# Reading an antibody interface with a DUF305 protein, side chain by side chain

One methionine on a helix of the target, a DUF305 domain-containing protein from Betaproteobacteria, lay against both chains of the starting antibody Fv. Around it stretched a helical surface rich in other methionines and leucines, interrupted by polar and charged side chains.

Target sequence: MAPMHKGTAGPHDMKASMMMGMDGMQKMPMSGDTDKDFAMMMKLHHQQALNMAELELANGKSAEMKAMARQIIAAQKKEIAQFDKWLAKQK

Starting Fv: VH: EVQLVESGGGLVQPGGSLRLSCAASFFTVRYYRMNWVRQAPGKGLEWVSWIGILEDEIYYADSVKGRFTISRDNAKNSLSLQMNSLRDEDTAVYYCARQRLNIFIHYIDVWGQGTTVTVSS VL: DIQMTQSPSSVSASVGDRVTITCRASQGIFNYLAWYQQKPGKAPKFLIYAASRLQSGVPSRFSGSGSGTDFTLTISSLQPEDFATYYCLQHYSLLFTFGGGTKVEIK

Here is the predicted structure of the unmutated complex.
């Protein structure tokens, strides 16, 4: 057998990982403020996209897909920082 | 069994510099985010920095930003922390820690045993 | 930064006691909370991820719960090897934050 997937060696397969992410989202109380809820949920989606892009860099074989993953990381880091700045001003 | 071993700790004067190293065994660091975490004597854990598999995925705690530089050498299977402009409050045991990455979740799962840095006149 | 307020700072307990430790985040972190055990002079040991999932090899007397801002670690029946300091870690932010720790001491 080829070496285990080095970036996926952990307690969960893909489906189990997805279920844990969905469970966290389900249990998070929504504030009822559309702007706060949007910022919190979009920040989560962006952090999961960073995880996915890094896994592409770790395990992918396509130079084109790896280049796209790097672009995704750069753009979404900026947006996460913007969400963090905005959320820090809200109480 | 996967292992992380830190080295390079020691006694240094305030304003000085020190470079810590972390060697990984039985796994390759190129597939993981890597962290430094420190613990001052008698105090709790303080996260210092993590580095992704990309050079531009680097984050620092505010307390060390501008003074510390995290880096990785995937060919040597190692992680480094360059510490400059050291202060008394940087005195701590420094741990190297591995962060497992899945699509929807990530977490620190493996720790080294630590190396001690003492900043003292 | 997301602050993590861990309580109590210490607890004295006897073998067999139920021990509950809490962490509160300054903002919602979903289930991006992990728990670590540390014995004196040793590196932290990974216990729980995703707020409630036990790492392989962790005894079932340990359990975690919570989501959002309020989280607990429970040891249902304290054993001699459980006397240690426990830390929560939020890793929802790109900048991680530990709680202040809870020292569980022998009574």

That methionine was target M20. Numbering runs sequentially along each chain, without an antibody scheme, and binder residues are labelled heavy or light. Each variant was compared with the parent sequence, meaning the best design up to that point. All structures and changes in binding were computed, not measured.

## 1. Heavy R100S

Were the binder to take on heavy R100S, the predicted result would be a large loss of binding. The arginine, in CDR-H3, had only grazed target T8, and the serine variant could not be placed reliably on the target. So faint a contact did not explain the loss, and the parent sequence was kept.

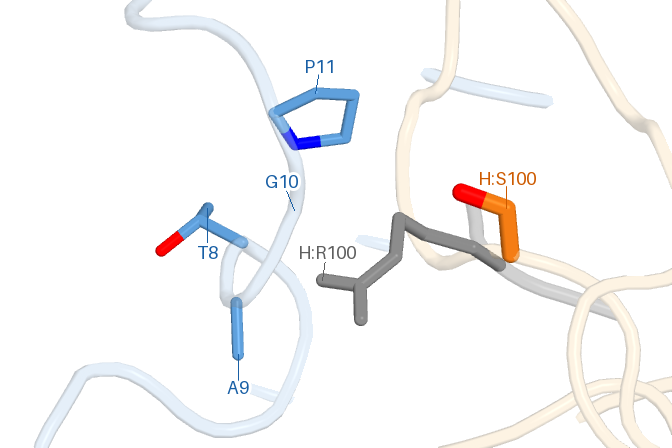
Heavy R100S laid onto the parent's pose, with the old side chain gray, the new one orange and target T8, A9, G10 and P11 blue. In every panel, a dashed line is a polar contact in that particular model; only those that persist from model to model count as bonds in the text.

## 2. Light R53Y/Y92F

Judged against the parent sequence, light R53Y/Y92F conferred improved predicted binding. Light Y53 rested on target M20, as the arginine had. Light F92 stayed against target M40, K43 and L44 but, lacking a hydroxyl, gave up the hydrogen bond to the M40 backbone. Nearby, light Q27 gained a hydrogen bond to target K43. This variant alone could not assign the credit, and both substitutions were carried forward.

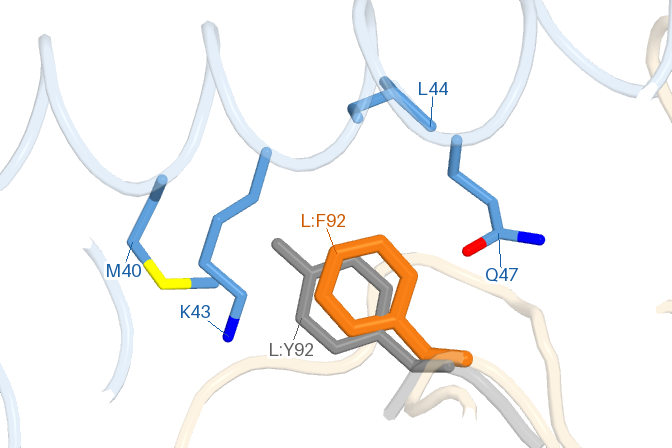
Light Y92F beside target M40, K43, L44 and Q47.

## 3. Light I29W/Y49Q

Binding was modelled for light I29W/Y49Q, which hurt it severely. Light Y49 had lain against target H12 and M20 and hydrogen-bonded to the histidine, while light I29 had no stable contact. The variant yielded no trustworthy pose. Removing the aromatic ring or crowding CDR-L1 with tryptophan could have been responsible, and both substitutions were dropped.

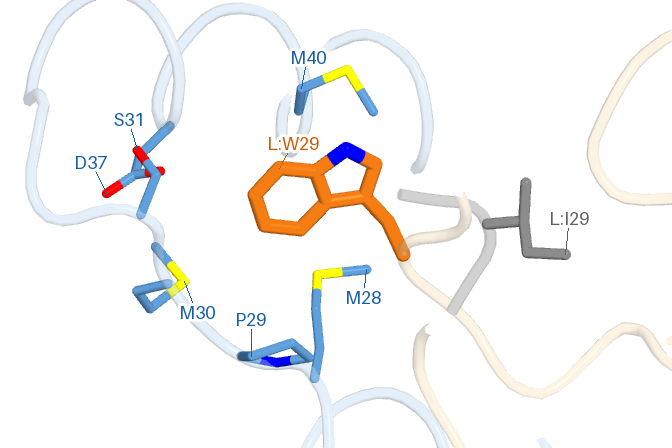
Light I29W with target M28, P29, M30, S31, D37 and M40.

## 4. Heavy I53V

For the binder carrying heavy I53V, the computed association was favored over that of the parent sequence. Valine, one carbon smaller, kept the backbone hydrogen bond to target E54 and the packing against target E54 and A58. No new contact appeared to explain the gain, and heavy L54 even lost touch with target L57. The valine joined the parent sequence.

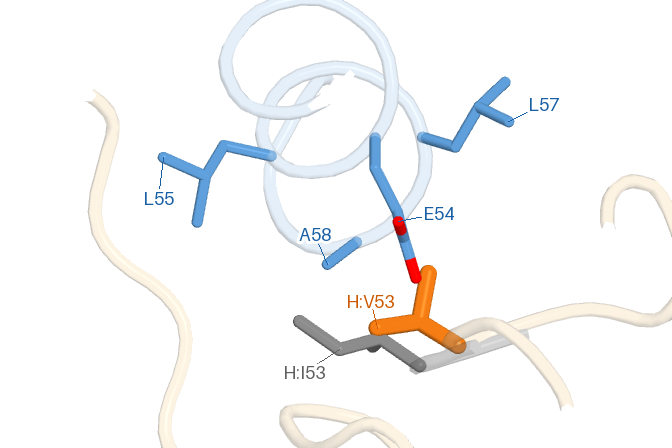
Heavy I53V near target E54, L55, L57 and A58.

## 5. Heavy R100H/light L94Y

For the heavy R100H/light L94Y variant, binding was predicted to deteriorate. Heavy R100 had been packed against and hydrogen-bonded to target H12, whereas histidine found no lasting partner. Light Y94 kept the leucine's contacts with target Q47 and L50 and bonded to the Q47 backbone, but lost target I80. Either change might have contributed, and neither was retained.

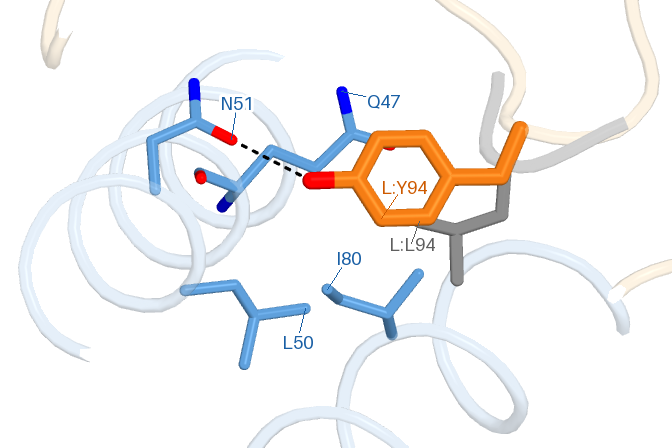
Light L94Y among target Q47, L50, N51 and I80.

## 6. Heavy I105F/light G28F

The computed binding call for heavy I105F/light G28F was a loss. Light F28 settled against target M28, P29 and M40, a patch the glycine had hardly reached. Heavy F105, however, gave up the isoleucine's contact with target M20, and heavy I103 lost its backbone hydrogen bond to target N51. A disturbed CDR-H3 may have outweighed the new packing, though the effects were not separated. The pair was discarded.

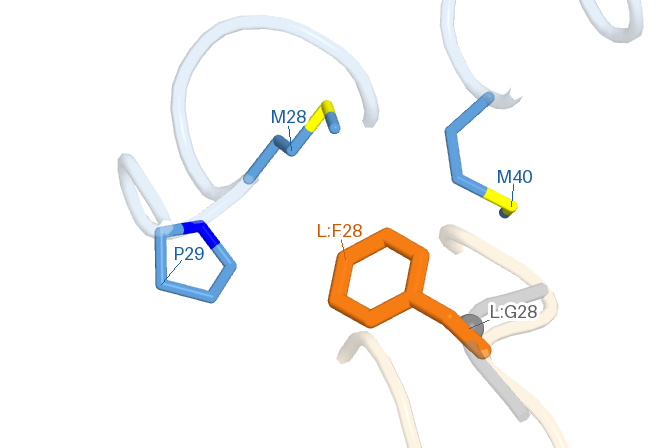
Light G28F with target M28, P29 and M40.

## 7. Heavy V53L

Were the binder to adopt heavy V53L, little change in binding would be expected. Leucine reproduced the valine's contacts with target E54 and A58. Isoleucine had made them too, so these contacts did not reveal why it ranked below valine. Heavy V53 stayed.

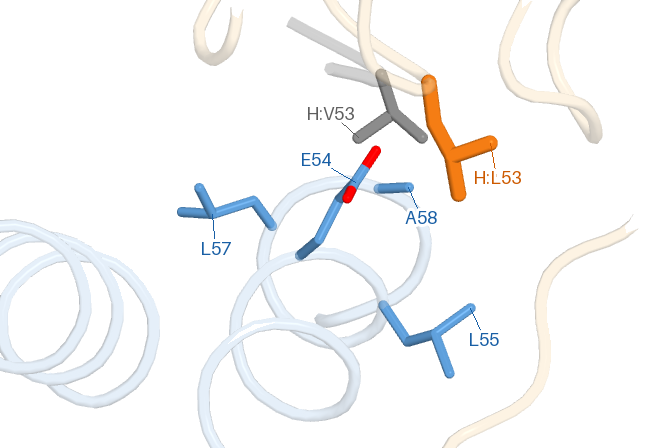
Heavy V53L beside target E54, L55, L57 and A58.

## 8. Light L94Y

Compared with the parent sequence, light L94Y alone conferred diminished predicted binding. Tyrosine added hydrogen bonds to target N51 and the backbone of target Q47, but again lost the leucine's contact with target I80. Polar groups must shed water to bond at an interface, so the new bonds may not have repaid the lost hydrophobic fit. Leucine was retained.

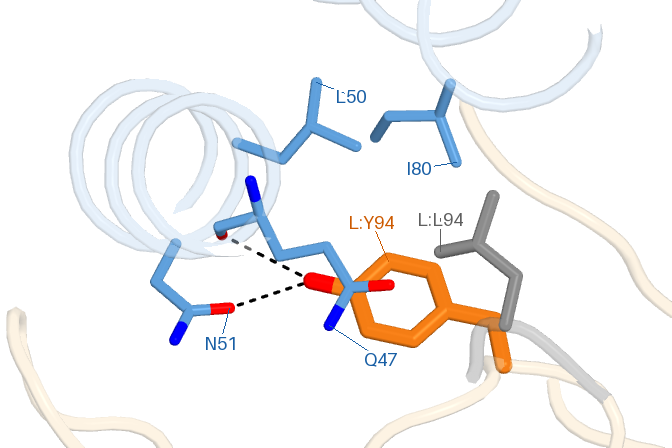
Light L94Y with target Q47, L50, N51 and I80.

## 9. Light S56D

Binding was computed for light S56D, which neither helped nor hurt it appreciably. The serine had no persistent contact, and aspartate merely brushed target T8. This CDR-L2 position seemed too peripheral for the added charge to matter, and the substitution was left behind.

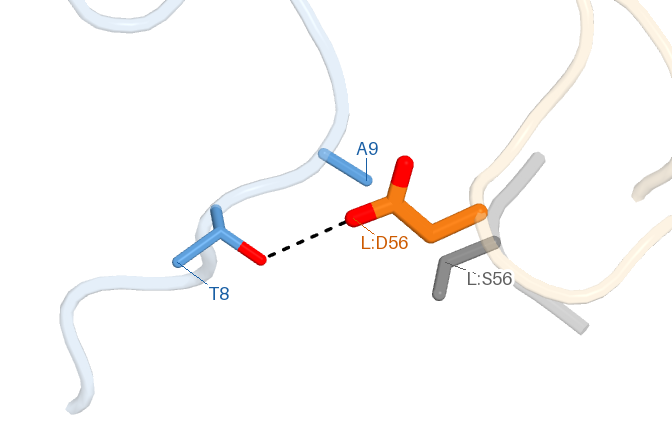
Light S56D near target T8 and A9.

## 10. Light Y53R

With light Y53R, the modelled association was disfavored relative to the parent sequence. Both side chains lay on target M20, but an aromatic face probably suited the methionine's polarizable sulfur better than a flexible, charged chain did. This reversal isolated half of variant 2 and supported a role for the tyrosine, which was kept.

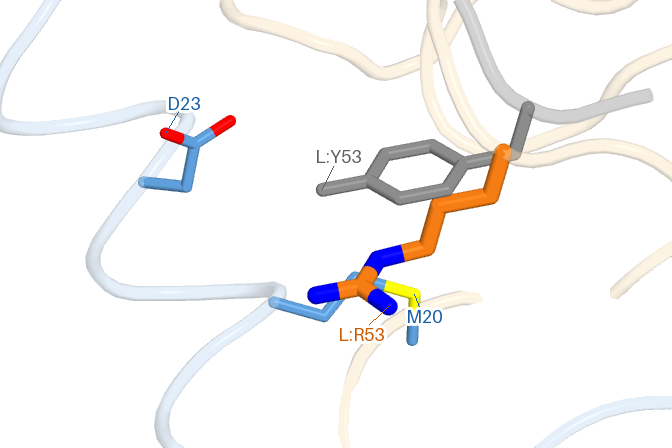
Light Y53R beside target M20 and D23.

## 11. Heavy D56Y

For the heavy D56Y variant, predicted binding persisted essentially unchanged. The aspartate had touched target L57 and formed a salt bridge with target R70. Tyrosine surrendered the charge pairing while packing against both residues and target I73. The trade appeared roughly even, and aspartate remained.

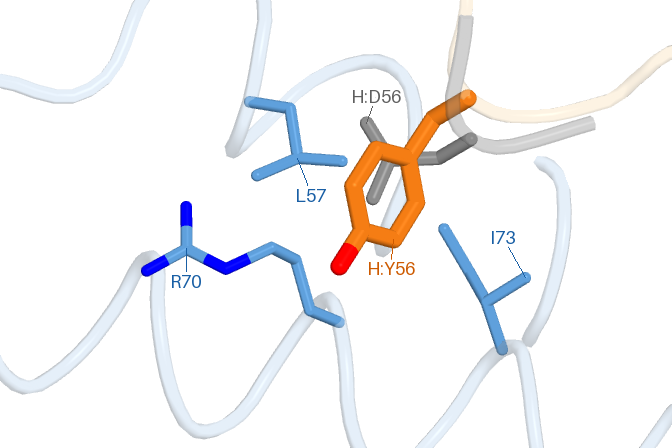
Heavy D56Y with target L57, R70 and I73.

## 12. Light Y53V

The prediction for light Y53V was a loss of binding. Valine still reached target M20, but its short, branched side chain presumably covered the methionine less well than a ring. With arginine also ranked lower, neither length nor hydrophobicity alone seemed sufficient here, and tyrosine held its place.

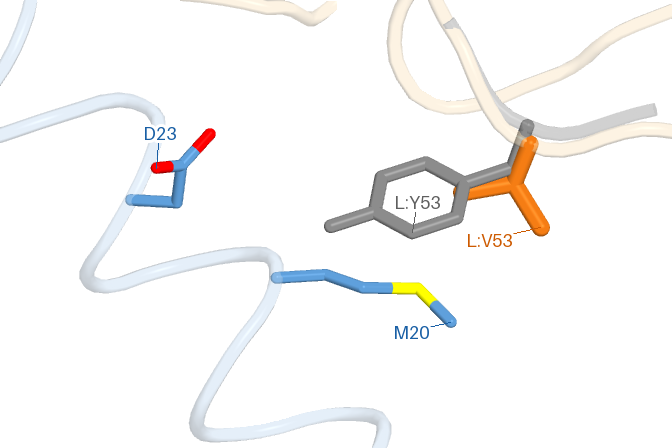
Light Y53V next to target M20 and D23.

## 13. Heavy E57L

Were the binder to take on heavy E57L, the expected result would be an improvement in binding. The glutamate had touched target I73 while sitting close to the like charge of target E54. Leucine nestled against target L50, E54, I73 and K77. Relief of repulsion and broader nonpolar packing probably both helped, since even glutamate and lysine offer hydrocarbon stems to lean on. The substitution was carried forward.

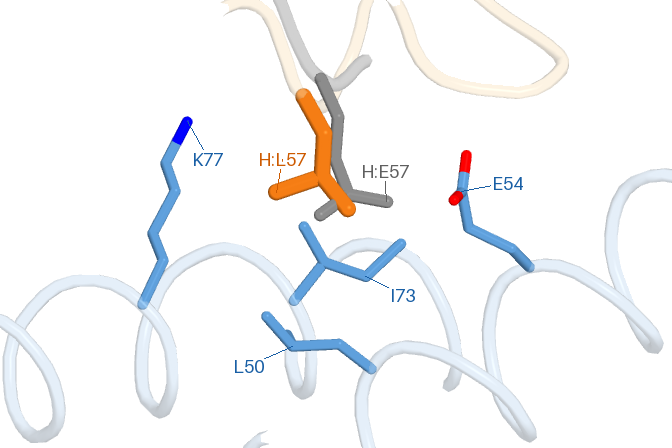
Heavy E57L among target L50, E54, I73 and K77.

## 14. Heavy F27H

Judged against the updated parent sequence, heavy F27H conferred no real change in modelled binding. Phenylalanine had only skimmed M4 in a target loop, and histidine made no consistent contact. There was apparently little to lose here, and the parent sequence stood.

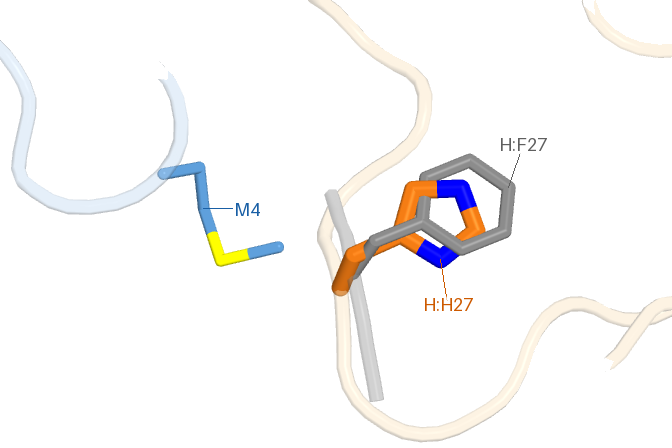
Heavy F27H near target M4.

## 15. Heavy Y59R

Binding was evaluated for heavy Y59R, which was predicted to hurt it. Both side chains made only glancing contact with target K77, but in the variant heavy D56 lost its salt bridge to target R70 and its backbone hydrogen bond to target K77. A positive charge near that lysine may have unsettled the fit of CDR-H2. Tyrosine was kept.

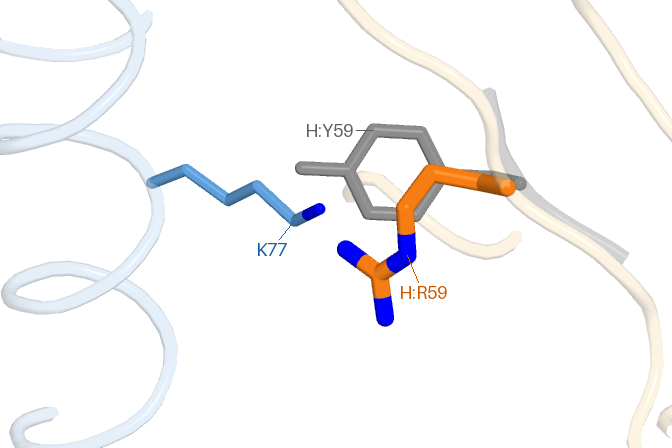
Heavy Y59R beside target K77.

## 16. Heavy F104L/I105A

For the binder carrying heavy F104L/I105A, the predicted association was less favorable than for the parent sequence. Heavy F104 had covered target M14, S17 and M18. Leucine lost M14 while picking up target G21 and Q48 and a backbone hydrogen bond to S17. Alanine scarcely reached target S17, where heavy I105 had packed. Shrinking the hydrophobic tip of CDR-H3 was a plausible cause, though neither substitution could be blamed alone. Both were dropped.

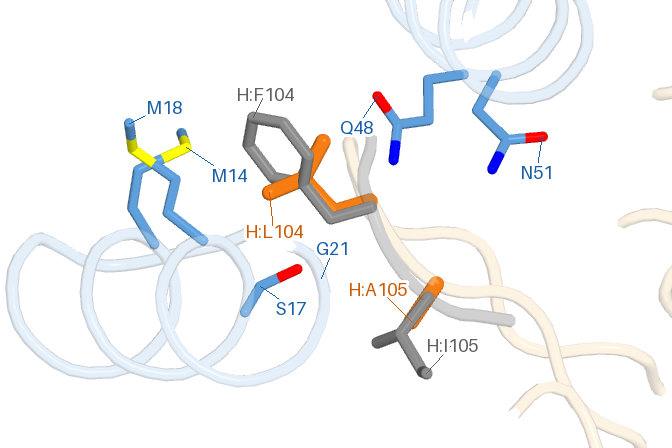
Heavy F104L/I105A with target M14, S17, M18, G21, Q48 and N51.

## 17. Light F92Y

For the light F92Y variant, binding was expected to stay about level. The restored hydroxyl bonded to the backbone of target M40, and either ring lay against target M40, K43 and L44. The hydroxyl therefore looked optional, further pointing to light R53Y as the useful half of variant 2. Phenylalanine stayed.

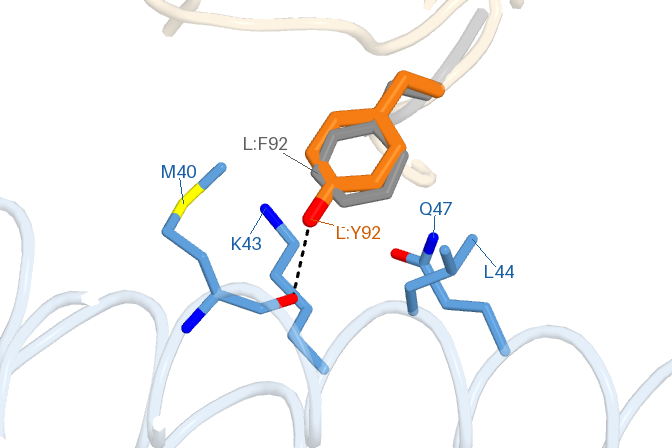
Light F92Y against target M40, K43, L44 and Q47.

## 18. Heavy R100V

The computed binding call for heavy R100V was essentially no change. Arginine had only brushed target G7 and G10, and valine made no sustained contact. A positive charge thus seemed unnecessary. Valine might support the loop's shape better than serine, but the two were tried in different parent sequences, and the contacts did not explain the contrast. Arginine was retained.

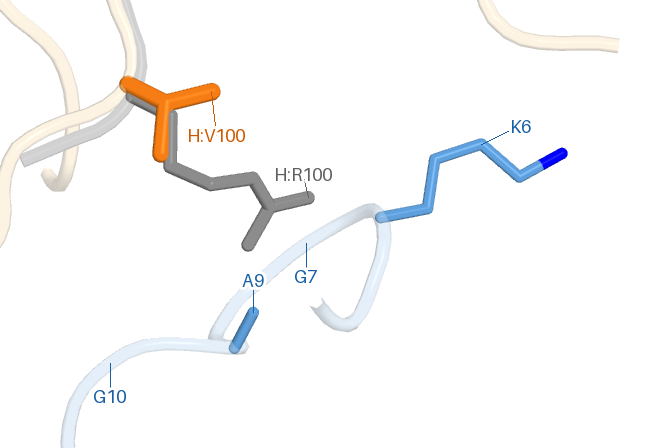
Heavy R100V near target K6, G7, A9 and G10.

## What this target wants from a binder

The best design overall was variant 13, which combined heavy I53V/E57L with light R53Y/Y92F. Its predicted binding ranked far above that of the start, and its interface was modelled with confidence.

Final Fv: VH: EVQLVESGGGLVQPGGSLRLSCAASFFTVRYYRMNWVRQAPGKGLEWVSWIGVLEDLIYYADSVKGRFTISRDNAKNSLSLQMNSLRDEDTAVYYCARQRLNIFIHYIDVWGQGTTVTVSS VL: DIQMTQSPSSVSASVGDRVTITCRASQGIFNYLAWYQQKPGKAPKFLIYAASYLQSGVPSRFSGSGSGTDFTLTISSLQPEDFATYYCLQHFSLLFTFGGGTKVEIK

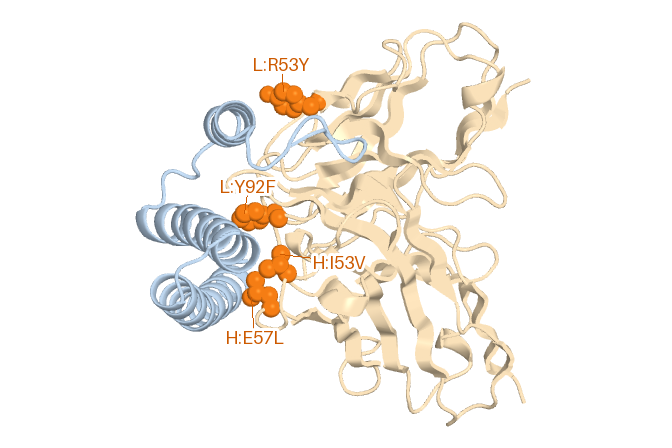
The final complex, with the target pale blue, the binder pale orange and side chains that differ from the start as orange spheres.

The predictions favored hydrophobic, often aromatic, cover for the target's methionines. Light Y53 and Y49 lay on target M20, light F30 on target M28, M40 and M41, and heavy I103 and F104 between them on target M14, M18 and M52. At light 53, tyrosine outranked arginine and valine, while light 92 accepted either phenylalanine or tyrosine. Amid this packing sat a polar anchor: target N51 bonded to heavy R33 and the CDR-H3 backbone, and heavy R33 paired with target E54.

Elsewhere the models preferred aliphatic side chains: valine or leucine at heavy 53, leucine at heavy 57 beside target E54, and leucine at light 94, within reach of target I80. Heavy 27, heavy 56 and light 56 tolerated the replacements tried, and heavy 100 accepted arginine or valine.

The predictions argued against glutamate at heavy 57, arginine at heavy 59, serine at heavy 100 and tyrosine at light 94. They also disfavored the paired changes that resized the CDR-H3 tip or put tryptophan at light 29 with glutamine at light 49. Overall, they favored well-fitted nonpolar contact without like charges close together, and an extra hydrogen bond was no guarantee of a gain.